Side-chain preferences of a minibinder against a Puccinia striiformis syntaxin-domain protein

The target is a syntaxin N-terminal domain-containing protein from the stripe rust fungus Puccinia striiformis. Its site is mostly helical, with a lysine-rich stretch running between a tryptophan and a patch of aliphatic side chains.

Target sequence: MFITRLSVSASFTILSLSMYIGATPMGGSALPPNAQLLQPRSSSAAGTSSAGIISHRMQEAIQTIEKDMWKIDHKLTKIRKLYAVSHLSGSQSSHLNSEIEKIMRLSDQADGRSRRIVDTFPNSTAAATAMKTILKNEQSFGAALAQSKRPVGGDATDLPENLNSASGYLSATNNARKKLIKVAQRGGARPY

Starting binder, 64 residues forming two helices joined by a loop: MSRRRRERRRELIRELIRVLRESDESYDRLVREYRETGGFDPEHYEAYMKVDREFDRILRALAE

At the start, binder I13, L16 and I17 meet the patch around target L82 and L88, while binder Y27, V31 and Y34 gather on target W70. Between them, binder D24, D28, D52 and D56 pair with target K75, K71, K78 and K81, respectively. All structures and binding effects described here are computed, not measured. Each round makes swaps in the template, the best binder so far, and is judged against it.

1. R53→N replaces a helix 2 arginine that has no stable contact with the target. The variant ranks about level, and the template stays. N53 is equally unengaged, which probably explains the indifference, although the binder shifts and its Y45 leaves target L31.

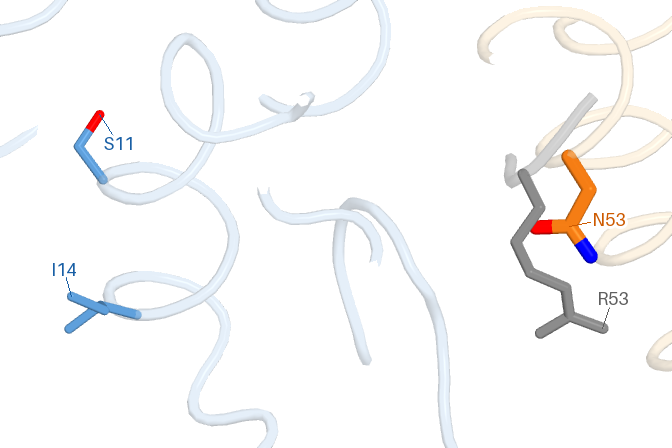
R53→N near target S11 and I14, with the old side chain gray, the new one orange and target residues blue. Here and below, any dashes link polar atoms that lie close in one sampled model; some don't hold up in repeat predictions, and the text doesn't count them.

2. F40→I changes a loop residue that grazes target I21, P33 and N34. The swap is disfavored by the calculation and dropped. I40 holds no lasting contact, and binder Y45 loses target L31. The ring may help position the loop despite touching so little.

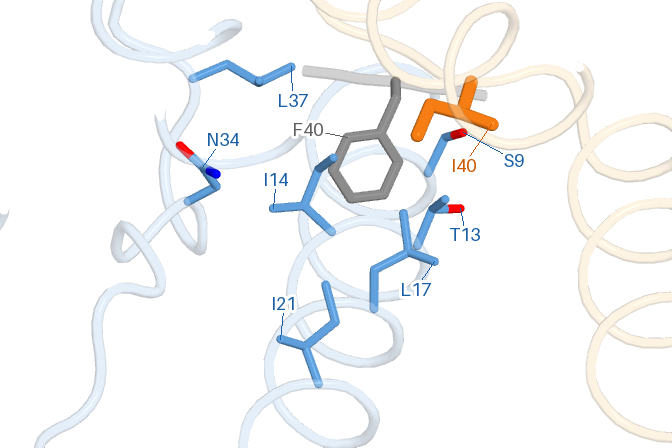
F40→I with target I21, N34 and L37.

3. R9→M + Y27→I alters helix 1, where R9 brushes target V85 and Y27 rests against target W70 and H74. The result is a far poorer predicted binder and is discarded. It cannot be placed reliably on the target. Lost aromatic packing at position 27 is a plausible cause, but the swaps are not separated.

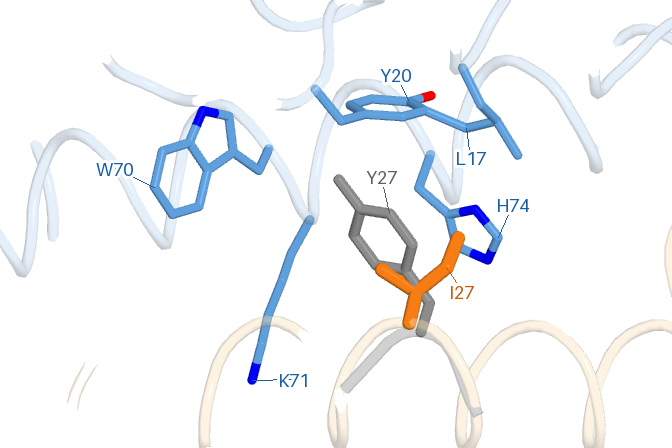
Y27→I with target W70, K71 and H74.

4. F40→L + R60→N replaces the loop ring that skims target I21, P33 and N34, along with an unengaged helix 2 arginine. The pair ranks lower and is not kept. Neither new residue makes a stable contact, and binder R21 slips off target H95. The resemblance to round 2 suggests that losing the ring is responsible, though R60→N may contribute.

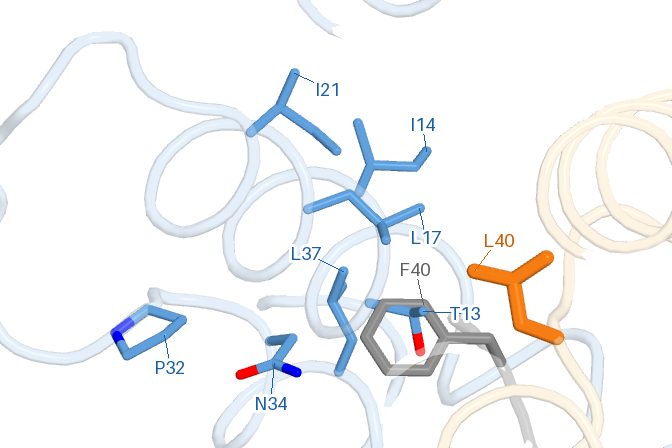
F40→L with target I21, P32 and N34.

5. D56→K reverses the charge of a helix 2 residue salt-bridged to target K81. This variant is predicted to bind far worse, so aspartate stays. No dependable binding geometry emerges, probably because attraction becomes repulsion beside an already positive surface.

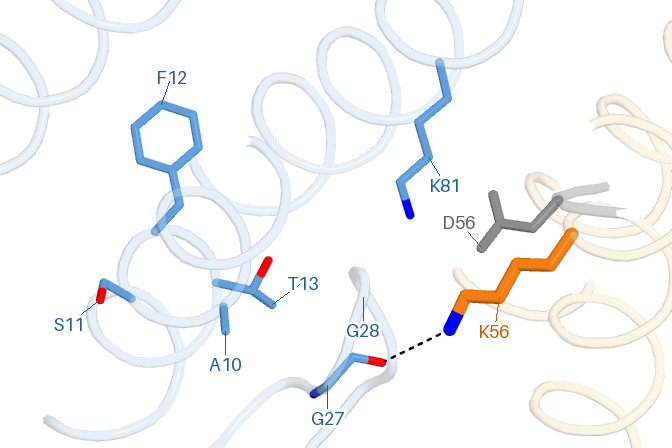
D56→K with target G27, G28 and K81.

6. F55→G removes the helix 2 ring lying against target K78 and K81. The calculation strongly disfavors the swap, and the template stands. The binder's placement becomes uncertain. Lysines offer hydrocarbon stems that a ring can cover, and glycine likely forfeits this packing while also loosening the helix.

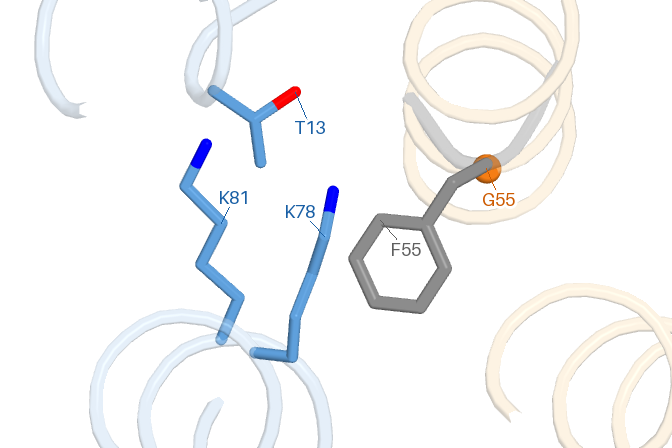
F55→G with target T13, K78 and K81.

7. S23→F + D56→E enlarges a helix 1 serine in light contact with target H74 and K78, and lengthens the acid paired with target K81. The variant ranks far lower and is set aside. With no trustworthy model of the complex, the cause is open: phenylalanine may crowd the interface, or glutamate may misplace its charge.

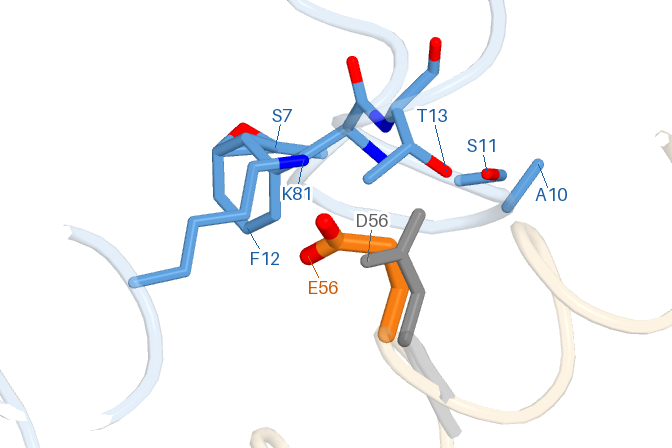
D56→E with target F12, T13 and K81.

8. D24→N + V31→I changes two helix 1 residues. D24 hydrogen-bonds to target H74 and pairs with target K75, but lies near the like charge of target E99; V31 touches target K67 and W70. The pair is predicted to bind far better and becomes the template. In a shifted pose, N24 hydrogen-bonds to both H74 and E99, I31 additionally reaches target K71, and binder S23 gains a hydrogen bond to H74. The amide plausibly turns repulsion into a bond while isoleucine fills more space, though neither can be credited alone.

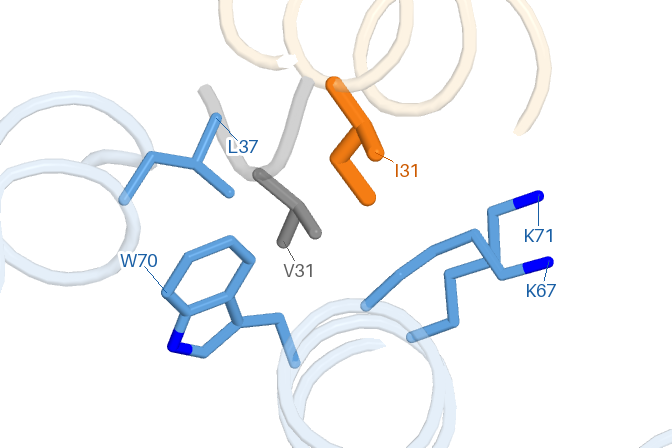
V31→I with target K67, W70 and K71.

9. S23→T + N24→D alters two residues hydrogen-bonded to target H74, with N24 also bonded to target E99. The variant is a poorer predicted binder, so S23 and N24 remain. T23 only grazes target H74 and K78, D24 regains target K75 but again faces E99, and binder R21 loses a hydrogen bond to target H95. This fits a preference for a neutral position 24, although threonine may share the cost.

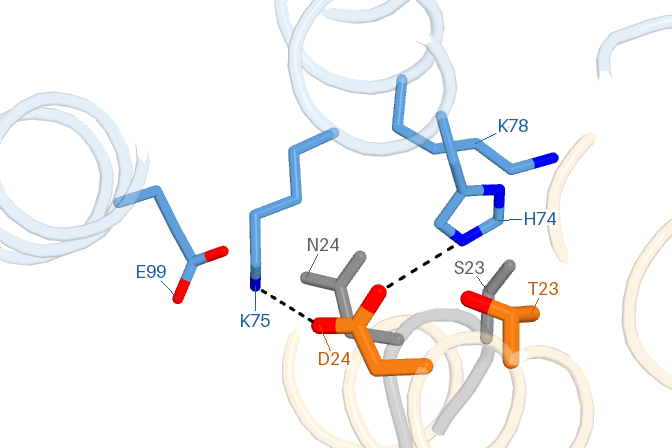
S23→T + N24→D with target H74, K75, K78 and E99.

10. I17→V + Y34→K acts on helix 1, where I17 now contacts target Q92 and H95, and Y34 contacts target L37, L38 and W70. The combination ranks far lower and is dropped. V17 disengages, K34 keeps only W70, and binder I13 and R21 lose their packing with target L88 and hydrogen bond to H95, respectively. Reduced packing at both places is a likely explanation.

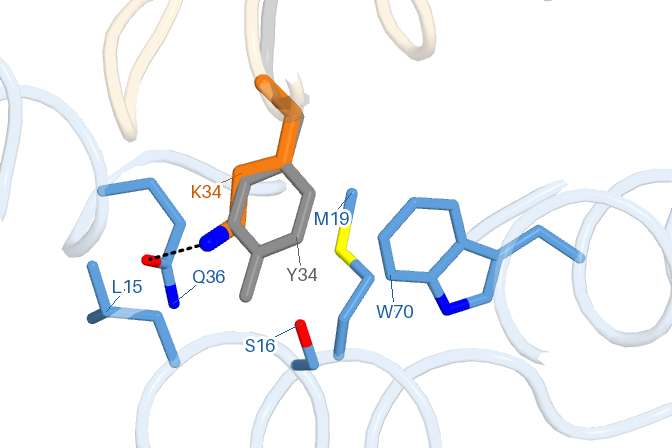
Y34→K with target M19, Q36 and W70.

11. R35→F replaces an arginine late in helix 1 that presses against the similarly charged target K67. The swap is favored by the calculation and joins the template. F35 spreads across target Q63, E66, K67 and W70. As the binder resettles, its I17 gains target L96 and its L20 gains target I79 and L82. Relieved repulsion and broader packing apparently outweigh the loss of hydrogen bonds from binder R21 and S23 and of the salt bridge between binder D28 and target K71.

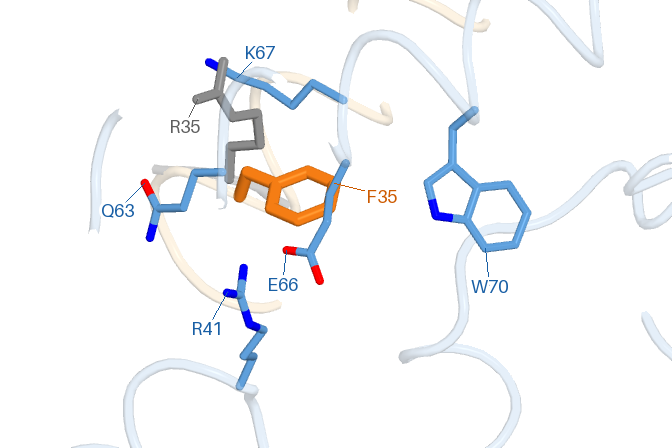
R35→F with target Q63, E66, K67 and W70.

12. L20→V + Y45→V shrinks a helix 1 leucine nestled among target K78, I79, L82, L96 and E99, and a helix 2 tyrosine touching target T13 and L31. Predicted binding is essentially unchanged, and the template is retained. V20 keeps only K78, V45 has no stable partner, and binder I31 loses target P32. The contacts do not explain this tolerance.

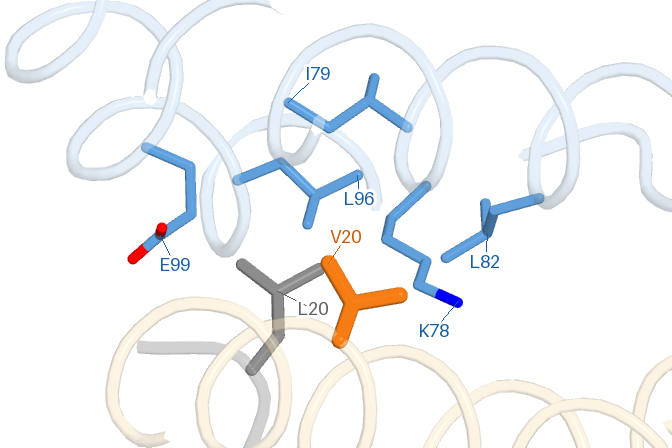
L20→V with target K78, I79, L82, L96 and E99.

13. R21→Y + F40→Y introduces two tyrosines. On helix 1, R21 lies against target H95 and E99 and hydrogen-bonds to the H95 backbone, while F40 now rests on target P32. The calculation shows no clear preference, so neither swap is kept. Y21 preserves the arginine's contacts and adds a hydrogen bond to target S98, and Y40 bonds to the P32 backbone. These new bonds may merely replace bonds to water.

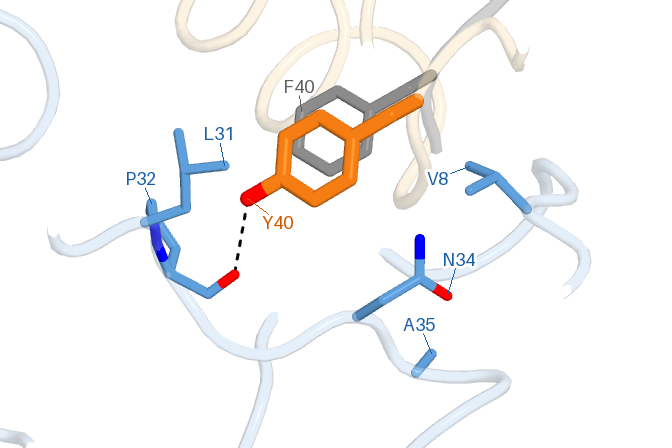
F40→Y with target L31, P32 and N34.

14. Y34→L + F55→N removes a ring from each helix, one against target P32 and the other against target K78 and K81. Predicted to bind far worse, the variant is discarded. It has no reliable docked arrangement. Round 6 suggests that losing F55 could suffice, but Y34→L is not tested alone.

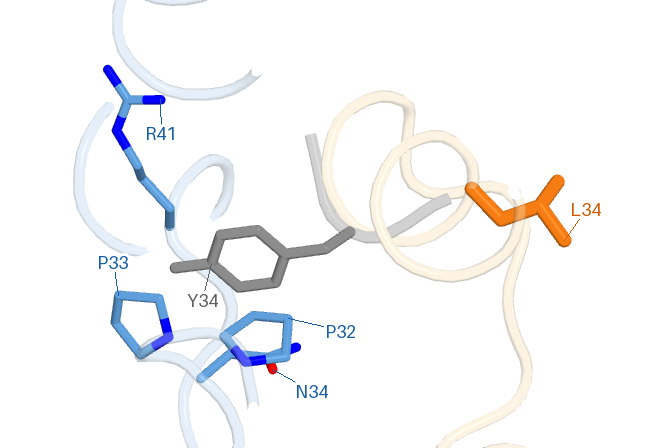
Y34→L with target P32, P33, N34 and R41.

15. F40→V shortens the loop residue resting on target P32. The variant ranks alongside the template, which stays. V40 makes no persistent contact, and binder I31 and Y34 also leave P32. Unlike the starting design, this template seems not to need the ring, perhaps because its helix 1 contacts compensate.

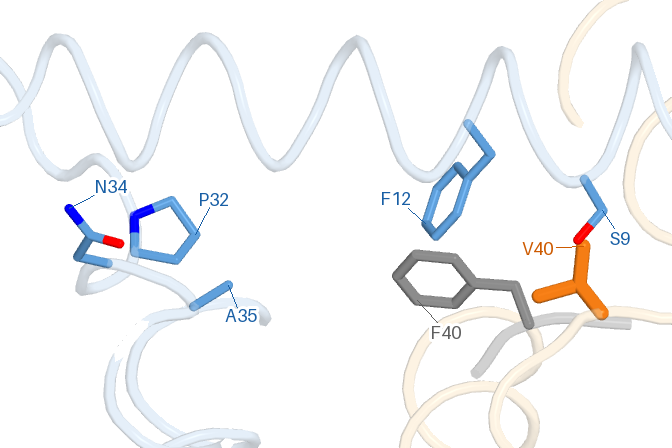
F40→V with target P32, N34 and A35.

16. I13→L + A63→V changes a helix 1 residue touching target S86, L88 and Q92, and a residue at the end of helix 2 that skims target V85. The ranking hardly moves, and the template is unchanged. L13 retains L88 and Q92, and V63 meets target A84. Binder R9 and S23 gain hydrogen bonds while binder I17 and L20 lose some packing, so the effects may cancel.

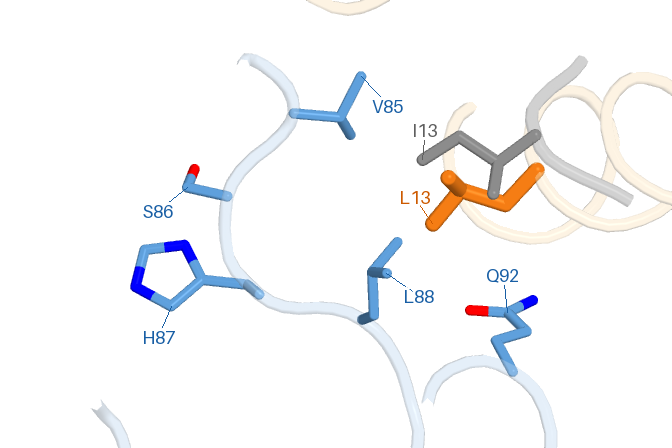
I13→L with target S86, L88 and Q92.

17. L20→M + D52→W replaces the leucine among target K78, I79, L82, L96 and E99, and the helix 2 acid paired with K78. The pair is strongly disfavored by the calculation and is not adopted. M20 contacts target K78, I79 and H95, and W52 contacts target G28, K78 and K81, but binder I13, I17 and R21 each lose an interaction. Since position 20 tolerates valine in round 12, trading a salt bridge for a bulky ring is the likelier cause, though methionine is not excluded.

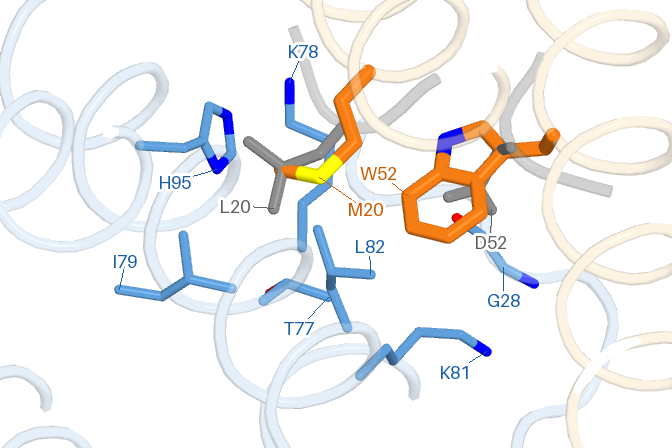
L20→M + D52→W with target G28, K78, I79, K81 and H95.

The best design overall carries D24→N + V31→I + R35→F and is a far better predicted binder than the start, with a confidently modelled interface.

Final sequence: MSRRRRERRRELIRELIRVLRESNESYDRLIREYFETGGFDPEHYEAYMKVDREFDRILRALAE

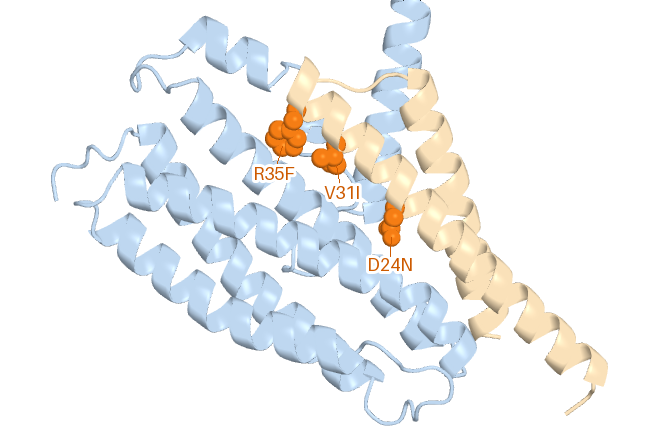
The final complex, with the target pale blue, the binder pale orange and the side chains from D24→N + V31→I + R35→F as orange spheres.

The predictions favor a binder with nonpolar packing on both sides of a polar center. Aliphatic residues at binder positions 13, 16, 17 and 20 cover the patch around target L82, L88 and L96, while binder Y27, I31 and F35 surround target W70. In the center, a neutral amide at binder position 24 suits target H74 and E99, binder Y48 also hydrogen-bonds to H74, and binder D28 and D52 pair with target K75 and K78. Binder F55 supplies a ring across target K78 and K81.

The calculations argue against positive charge at binder positions 35 and 56, and against stripping away F55. With less certainty, because the swaps come in pairs, they discourage bulk at binder positions 23 and 52, loss of the ring at 27, a shorter residue at 17 and lysine at 34. Binder positions 20, 21, 45 and 53 appear more forgiving, and the value of a ring at position 40 depends on the template.